# Supplementary Note: Sequential optimization of a minibinder against a PUA-like RNA-binding domain

The target was the rRNA small subunit methyltransferase F RNA-binding PUA-like domain-containing protein.

Target sequence: MRAFILKYLRDRFSIQKKIFSNYSFIIKGEKIWIVYKDVLEKNLDGLNIESVGLLFGRYFKRQERFKPTTNALQIFGRYATKNIVELNEKEKDMYIKGYDLEKKLNLEEGYVIIKFKNDILGCGLYRNGKIKNQIPKARKIF

Starting binder sequence, the first parent sequence: MDKRAKIIREVIKKLGKKYGDENLLKIGEKVGIKAAFVLRHLPEISPTALLIQVAEMFKDVSGEYLPMEAYKELEKEFASQ

Predicted complex (target, then binder):
């Protein structure tokens, strides 16, 4: 799994594997957690990975597909040089609100890093001239 | 722990106390720890990007969307920077 994730990040985003040398990936079902190696070395007996790690992505075994989280791309997308989508202010406002974007790009279909100025906002899914929003929405309650 | 991670924790816990929802108290603790993880890597993260992180963390921890009341309070807290 580690080798597959690192290959995907290198191939899709040009993120070098050395960026991850101080991290471990922990797989629980479809969920992939990232944790500092030094946290694991401090005797994690009885530790709940959901408490000490960050959800990095999901692996869908049937489709053999990895989906990175927005959390992962905000942290590690700063090392990416490929498949980054720059938004203007109107597009950024729509994206933050959870809307999909109409945007024709010269990119391969798949997950993309959404950026506005110096901010990595998260993950998008590029297909057929559209970017599908991958950010969880806040819901109206109260 | 980073001040912003503490604010995130306490905003969520405050909602739990307000509505008598003990699960929100536990969720607030977990999200606070995860926010501290992010802030260790991205100490200069913008308020906008941090709010998106919190919404995702909340969804991942709770299975539910971040309540809008919490989102708006965090937006106010971070926009004053």
């Amino acid at each position: 799994m580690r080798a597959f994730i690192l290959k995907y990040l290198r191939d899709r985003f040009s993120i070098q594997k050395k960026i991850f040398s101080n991290y471990s990936f922990i797989i629980k079902g479809e969920k992939i957690w990232i944790v500092y190696k030094d946290v694991l070395e401090k005797n994690l007996d009885g530790l709940n990975i959901e408490s000490v790690g960050l959800l990095f992505g999901r692996y869908f075994k049937r489709q053999e597909r990895f989906k990175p989280t927005t959390n992962a791309l905000q942290i590690f997308g700063r090392y990416a040089t490929k498949n980054i989508v720059e938004l203007n202010e109107k597009e950024k406002d729509m994206y933050i609100k959870g809307y999909d974007l109409e945007k024709k790009l010269n990119l391969e279909e798949g997950y993309v890093i959404i950026k506005f100025k110096n901010d990595i906002l998260g993950c998008g899914l590029y297909r057929n001239g559209k970017i599908k929003n991958q950010i969880p929405k806040a819901r109206k309650i109260f | 722990m980073d001040k912003r991670a503490k604010i995130i924790r306490e905003v969520i816990k405050k909602l739990g106390k307000k509505y008598g929802d003990e699960n929100l108290l536990k969720i607030g603790e977990k999200v606070g720890i995860k926010a501290a993880f992010v802030l260790r890597h991205l100490p200069e993260i913008s308020p906008t990007a941090l709010l998106i992180q919190v919404a995702e963390m909340f969804k991942d921890v709770s299975g539910e969307y971040l309540p809008m009341e919490a989102y708006k309070e965090l937006e106010k807290e971070f926009a004053s920077q």

All structures and all changes in binding reported here were computed; none was measured in the laboratory.

## 1. F37→V + L42→F

Predicted affinity for the F37→V + L42→F variant stayed about the same. F37, in binder helix 2, had rested on V35, Y36 and L54 of the target, and V37 reached only target S51. In the following loop, L42 had covered target Q74, I75 and R78; F42 kept the first two. The K34 hydrogen bonds to the target backbone at E50 and G53 disappeared, while H41 gained contact with target L54. These gains and losses may have offset each other. The parent sequence was retained.

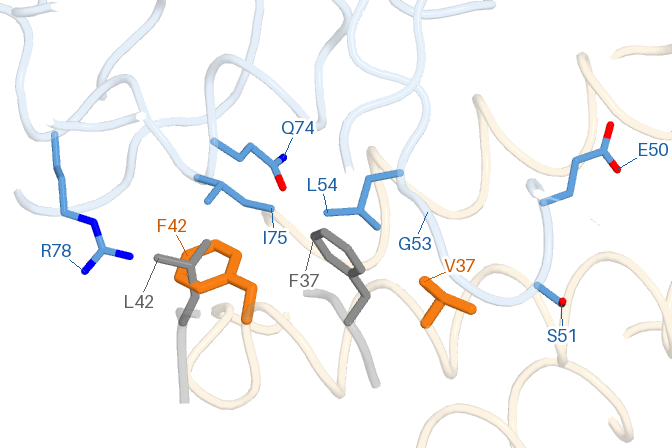
Close-up of F37→V and L42→F, with the old side chains in gray, the new ones in orange and target residues, including L54, Q74 and I75, in blue. The close-ups each come from a single predicted structure, whose polar contacts are dashed; the discussion ignores those that don't recur across predictions.

## 2. S46→I + E64→P

What S46→I + E64→P did to binding was, by prediction, to weaken it. Both positions lie in binder loops. S46 had hydrogen-bonded to target D119, and E64 had formed a salt bridge with target R139. Neither isoleucine nor proline can supply those polar interactions, which probably contributed to the decline. The mutant's own interface was not modelled with confidence, and the two mutations were not separated. The parent sequence was unchanged.

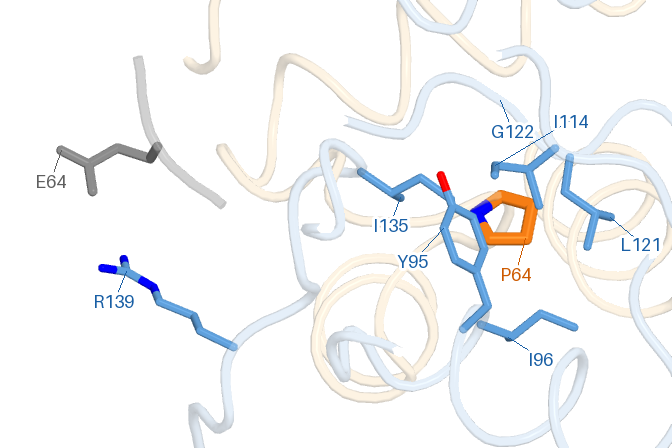
Close-up of E64→P, laid onto the earlier design's pose, near target residues including I135 and R139.

## 3. L15→F + V38→W

For the L15→F + V38→W variant, the predicted binding affinity declined. L15, in helix 1, had touched target F142, and V38, in helix 2, had lain against target L54. Both replacements were larger and still hydrophobic, so lost greasiness is not the explanation; the added bulk, particularly of tryptophan, may have fitted poorly. No reliable placement of the new side chains was available to test this. The parent sequence was kept.

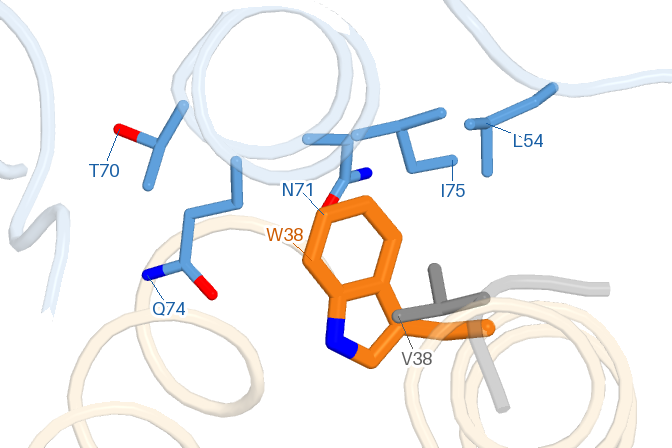
Close-up of V38→W, with target residues including L54, N71 and I75.

## 4. Y19→M + I33→Q

Y19→M + I33→Q on the binder left predicted binding about level with the parent sequence. Y19, in helix 1, had touched target F142; M19 instead met target I141, one hydrophobic contact replacing another. I33, in helix 2, had only grazed target S51, and Q33 did the same. Elsewhere, E56 gained a hydrogen bond to target T70 and Y65 a contact with target A138, without a clear predicted benefit. The mutant was not carried forward.

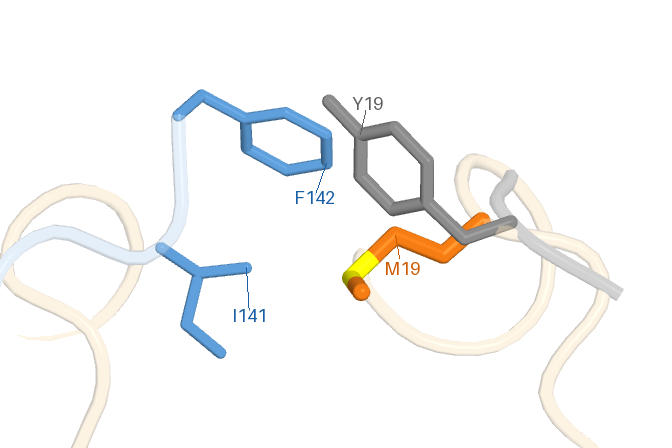
Close-up of Y19→M beside target residues I141 and F142.

## 5. K26→E + A55→M

Predicted affinity for the K26→E + A55→M variant stayed about the same. K26, in helix 2, had no steady target contact, and neither did E26. A55, in helix 3, had merely brushed target P136, whereas M55 lay against target I135 and A138. Against that gain, Q53 lost its backbone hydrogen bond to target N71, and E56 exchanged its side-chain interactions with N71 for a hydrogen bond to target T70. The new hydrophobic contact was perhaps offset by these losses. The parent sequence stood.

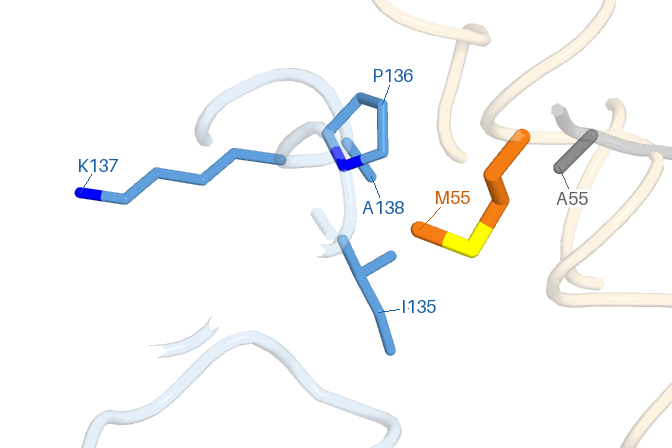
Close-up of A55→M, with target residues including I135, P136 and A138.

## 6. I52→W + E56→S

What I52→W + E56→S did to binding was, by prediction, to weaken it. Both residues sit in helix 3. I52 had filled a hydrophobic site formed by target L121 and I135. E56 had touched target T69, T70, N71 and P136 and hydrogen-bonded to N71 and to the backbone of T70 and N71. Serine is shorter and uncharged, so it probably could not reproduce that network. The mutant pose was uncertain, and the share due to tryptophan is unknown. The parent sequence was retained.

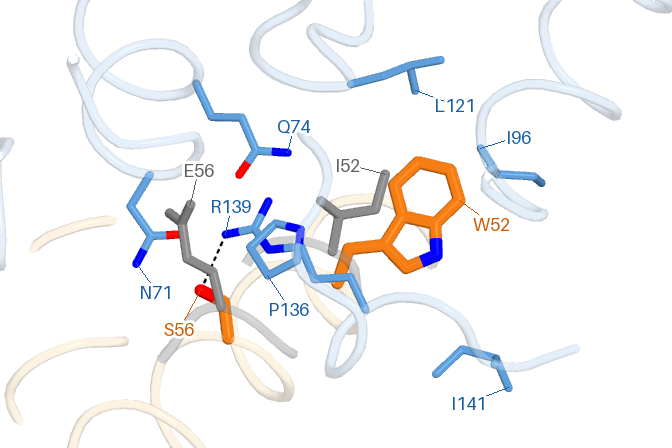
Close-up of I52→W and E56→S, with target residues including N71, L121, P136 and R139.

## 7. K34→E + E56→Q

For the K34→E + E56→Q variant, the predicted binding affinity declined. K34, in helix 2, had hydrogen-bonded to the target backbone at E50 and G53; glutamate reversed its charge close to the acidic E50, a likely source of repulsion. Glutamine at position 56 was nearly the size of the original glutamate and could still form hydrogen bonds, but it lacked the negative charge. The model gave no dependable view of either new side chain, so their effects cannot be divided. The parent sequence remained in place.

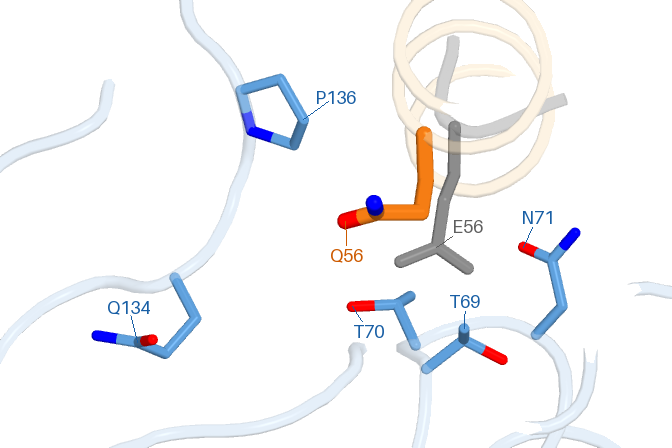
Close-up of E56→Q, with target residues including T70, N71 and P136.

## 8. E56→L + L66→T

E56→L + L66→T on the binder put predicted binding below that of the parent sequence. Leucine at position 56 had no polar group with which to replace E56's hydrogen bonds to target T70 and N71, which may explain part of the decline. L66, in the loop before helix 4, had paired backbone to backbone with target R139. That interaction does not depend directly on the side chain, so the effect of threonine is harder to judge, especially without a trustworthy mutant pose. The mutant was set aside.

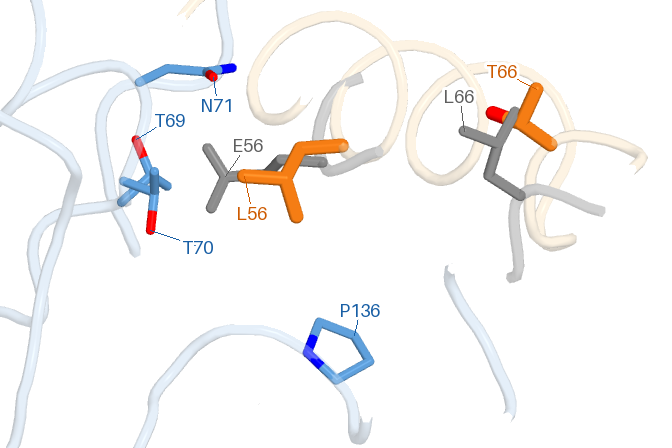
Close-up of E56→L and L66→T, with target residues T69, T70, N71 and P136.

## 9. R40→N + M68→V

Predicted affinity for the R40→N + M68→V variant stayed about the same. R40, in helix 2, had touched target Y36 and formed a salt bridge with target D38; N40 gave up that bridge but hydrogen-bonded to Y36. M68, at helix 4, had lain against target A138. V68 kept this contact, added target R139 and K140, and preserved the backbone pairing with R139. The new contacts may have compensated for the missing salt bridge. The parent sequence was kept.

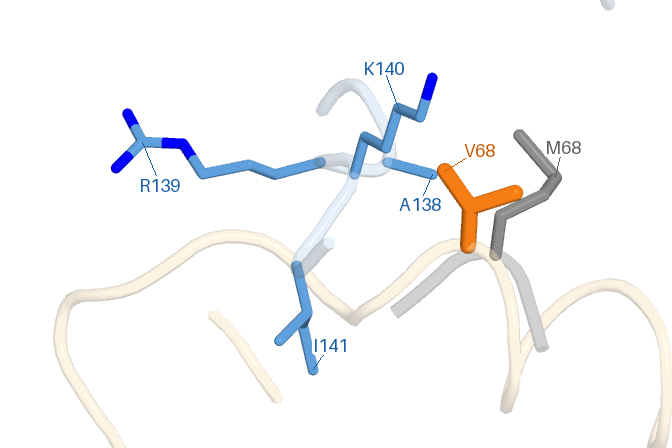
Close-up of M68→V, with target residues A138, R139, K140 and I141.

## 10. V38→M + R40→W

What V38→M + R40→W did to binding was, by prediction, to weaken it. Both positions are in helix 2. V38 had rested on target L54, and R40 had combined contact with target Y36 and a salt bridge to target D38. Tryptophan could still meet an aromatic neighbor but could not supply the positive charge. Because asparagine had also lacked that charge without a clear penalty, the lost bridge alone is a weak explanation; added bulk is another possibility. The mutant interface was unresolved, and the parent sequence was unchanged.

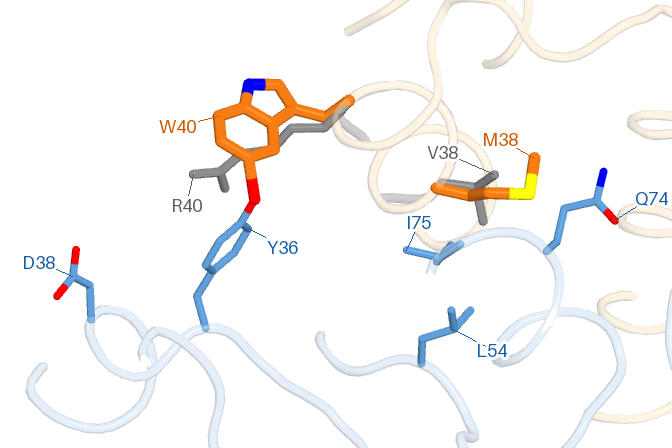
Close-up of V38→M and R40→W, with target residues including Y36, D38 and L54.

## 11. E56→R + E69→K

For the E56→R + E69→K variant, the predicted binding affinity declined. Arginine reversed the charge at position 56, where glutamate had hydrogen-bonded to target T70 and N71. E69, in helix 4, had only skimmed target F142, so the change at position 56 seems the likelier cause, though the pair was not separated. Serine, glutamine, leucine and arginine at this site all lacked glutamate's negative charge, and all appeared in weaker predicted mutants. No firm pose showed what R56 did. The parent sequence was retained.

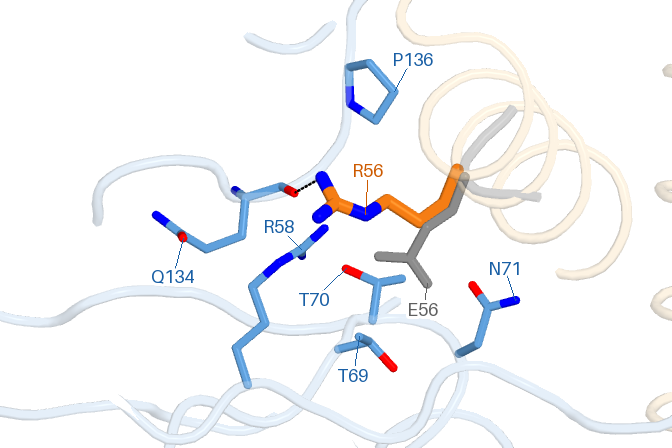
Close-up of E56→R, with target residues including R58, T70, N71 and P136.

## 12. Q53→G + M57→L

Q53→G + M57→L on the binder raised predicted binding far above that of the parent sequence. Both mutations lie in helix 3. Q53 had hydrogen-bonded to target N71 and Q74 and lain against both; G53 made only slight contact there. M57 had just brushed target L54 and N71, whereas L57 settled against N71. V38 also reached N71, and E56 gained a hydrogen bond to target T70. Removing the Q53 side chain may have let its neighbors sit closer, but the contacts do not fully account for so large a gain, nor do they divide the credit. This double mutant became the parent sequence.

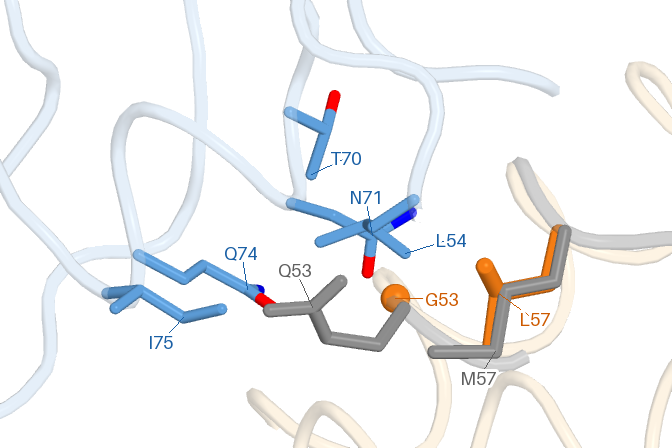
Close-up of Q53→G and M57→L, with target residues including L54, T70, N71 and Q74.

## 13. I52→E + D60→L

Predicted affinity for the I52→E + D60→L variant went down sharply. In helix 3, I52 had covered target L121 and I135; E52 abandoned both and formed a salt bridge with target R139. D60, farther along the helix, had touched target L55 and bridged to target R58, and L60 kept only the L55 contact. Placing a charge in a hydrophobic site probably cost more than the new salt bridge returned, although D60→L may have contributed. The parent sequence, with G53 and L57, was kept.

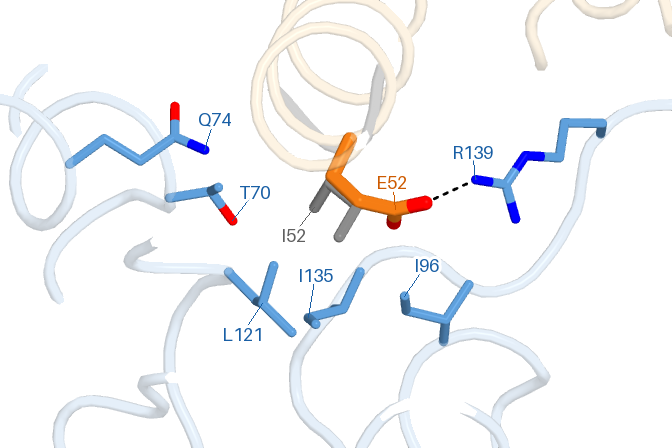
Close-up of I52→E, with target residues including L121, I135 and R139.

## 14. Y65→E + M68→I

What Y65→E + M68→I did to binding was, by prediction, to strengthen it. Y65, in the loop before helix 4, had lain against target K137 and R139, and E65 held the same two contacts. M68 had touched target A138 and K140; I68 met R139 and K140 and kept its backbone pairing with R139. Y19 gained target I141, while H41 lost its packing contact with target Y23. A negative charge beside two basic residues plausibly helped, but the isoleucine may share the credit. Both mutations were added to the parent sequence, alongside G53 and L57.

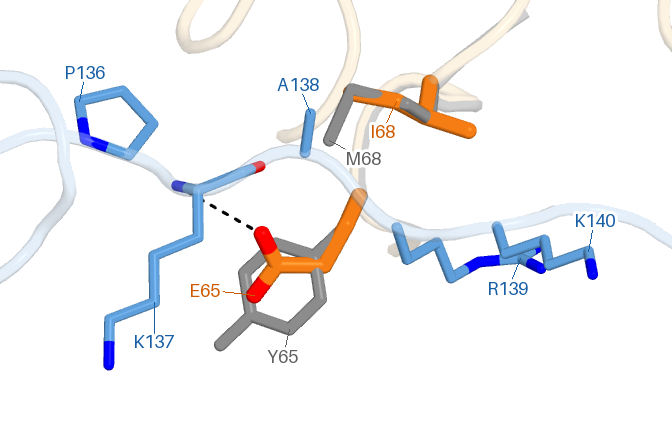
Close-up of Y65→E and M68→I, with target residues including K137, R139 and K140.

## 15. K6→E + A55→K

For the K6→E + A55→K variant, the predicted binding affinity held about steady. Position 6, in helix 1, had no steady target contact before or after. In helix 3, A55 had barely met target P136, and K55 hydrogen-bonded to that residue's backbone. V38 regained target L54, but Y71 lost target A138. The new hydrogen bond brought no clear predicted benefit, perhaps because of the contact lost elsewhere. The parent sequence stood.

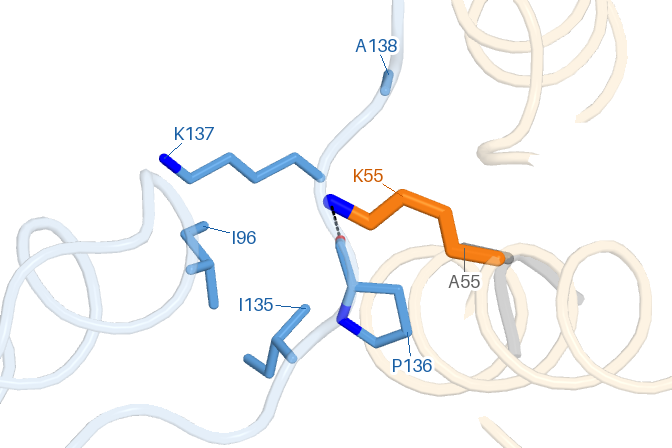
Close-up of A55→K, with target residues including I135, P136 and A138.

## 16. E44→D + A55→K

E44→D + A55→K on the binder left predicted binding about level with the parent sequence. E44, in a loop, had no steady target contact, and the equally acidic D44 had none either. K55 again hydrogen-bonded to the backbone of target P136 and also lay against target I135. V38 and K59 gained contacts with target L54 and P136, while A49 and Y71 lost theirs with D119 and A138. These shifts may have cancelled out. The mutant was not adopted.

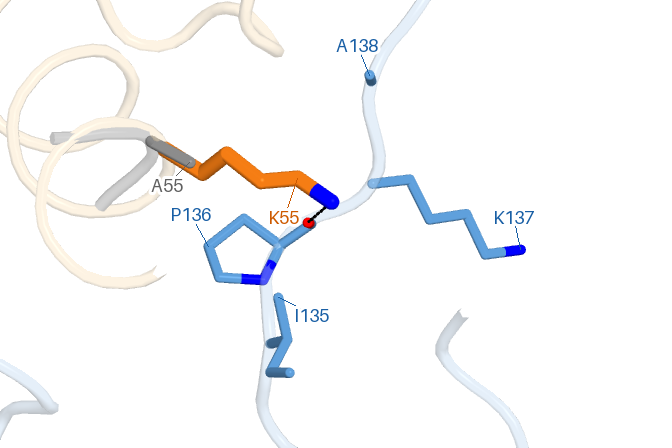
Close-up of A55→K, with target residues I135, P136, K137 and A138.

## 17. A49→W + E64→N

Predicted affinity for the A49→W + E64→N variant went down sharply. A49, in helix 3, had touched target D119 and hydrogen-bonded through its backbone to target Q74. W49 kept that bond, hydrogen-bonded to D119 and spread over target K92, I96, F116, D119 and L121. Yet S46 lost its hydrogen bond to D119, L42 left target R78, and N64 no longer formed E64's salt bridge with target R139. The bulky tryptophan may have disturbed its neighbors, but the missing salt bridge could also matter. The parent sequence was retained.

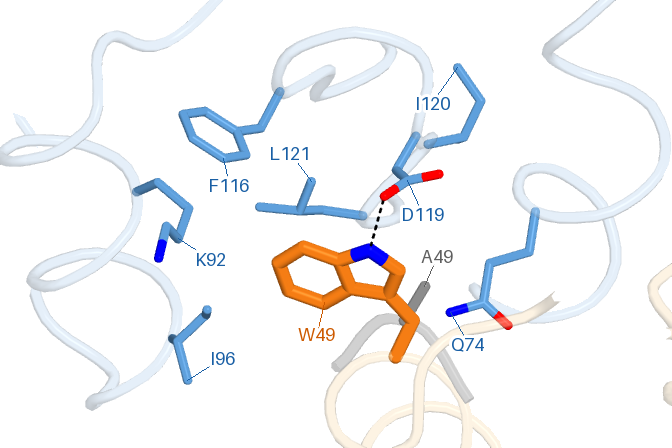
Close-up of A49→W, with target residues including Q74, I96, F116, D119 and L121.

## 18. R9→A + A55→K

What R9→A + A55→K did to binding was, by prediction, to leave it about as it was. R9, in helix 1, had no steady target contact, nor did A9. This time K55 only grazed target I96, I135, P136 and A138. V38 gained target L54 and I75, and K59 gained P136, but Y19 and P67 both lost target I141, and A49 lost D119. No single contact explains the level result. The parent sequence was unchanged.

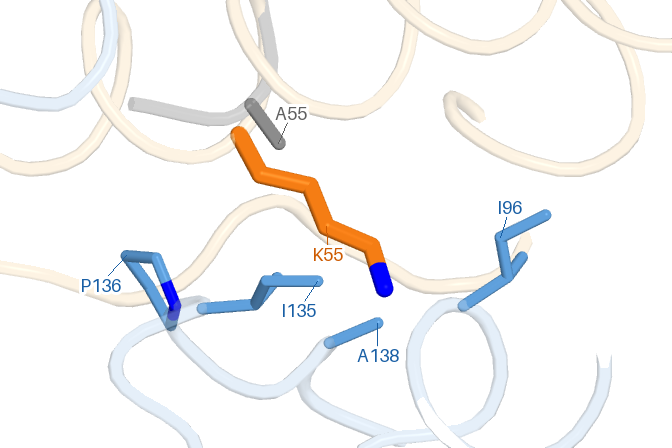
Close-up of A55→K, with target residues I96, I135, P136 and A138.

## 19. R40→E + K76→R

For the R40→E + K76→R variant, the predicted binding affinity held about steady. By this stage R40, in helix 2, only skimmed target Y36, and E40 did the same despite its opposite charge. K76, in helix 4, had no steady target contact, and neither did R76. With so little contact at either site, a small effect is unsurprising. The parent sequence was kept.

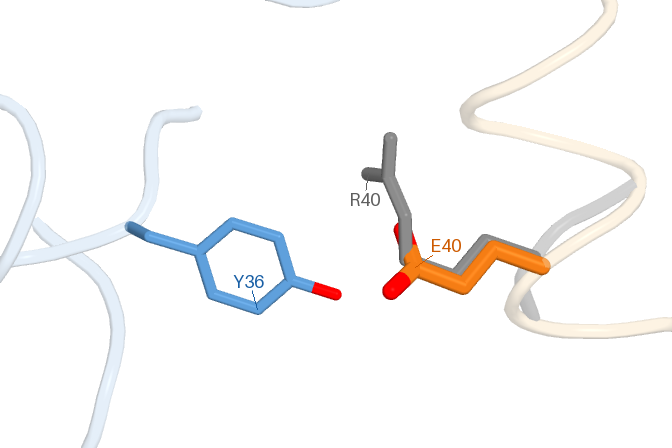
Close-up of R40→E beside target residue Y36.

## Overall best design

The best design overall was the parent sequence established by Y65→E + M68→I, which also carried Q53→G + M57→L. Its predicted affinity was far better than that of the starting design.

Final binder sequence: MDKRAKIIREVIKKLGKKYGDENLLKIGEKVGIKAAFVLRHLPEISPTALLIGVAELFKDVSGEELPIEAYKELEKEFASQ

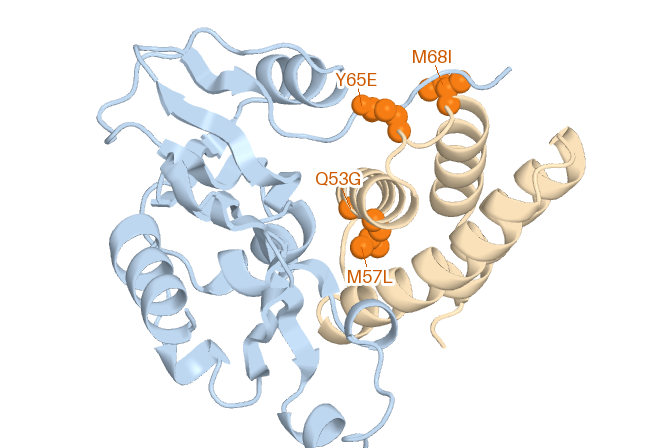
The whole final complex, with the target in pale blue, the binder in pale orange and the side chains that differ from the start as orange spheres.

## What this target wants from a binder

The predictions favor a binder whose helix 3 carries much of the interface. Position 52 should be a medium-sized aliphatic residue, as isoleucine was, facing target L121 and I135; tryptophan and glutamate there both appeared in weaker mutants. Position 56 favors glutamate beside target T70 and N71, since all four replacements accompanied a predicted loss, though never alone. Glycine at 53 and leucine at 57 are favored as a pair. Alanine at 49 looks safer than tryptophan, while position 55 tolerated methionine and lysine without clear gain.

In helix 2, the predictions favor a compact V38 and a basic K34 near the target backbone at E50 and G53. H41 was never varied, but its contacts with target Y36, I75 and R78 persisted in the final model. Position 40 accepted asparagine and glutamate, so its charge appears dispensable, although tryptophan is a doubtful choice.

Near target K137, R139 and K140, acidic side chains at 64 and 65 suit the basic surroundings, with isoleucine favored at 68 alongside E65. The loop residue S46 is best left polar, facing target D119. What to avoid, on these predictions, is charge in the hydrophobic site at 52, loss of the acid at 56 or 64, and large aromatic residues at 38 or 49. Because nearly every lesson comes from paired mutations, each remains provisional until the changes are tested singly.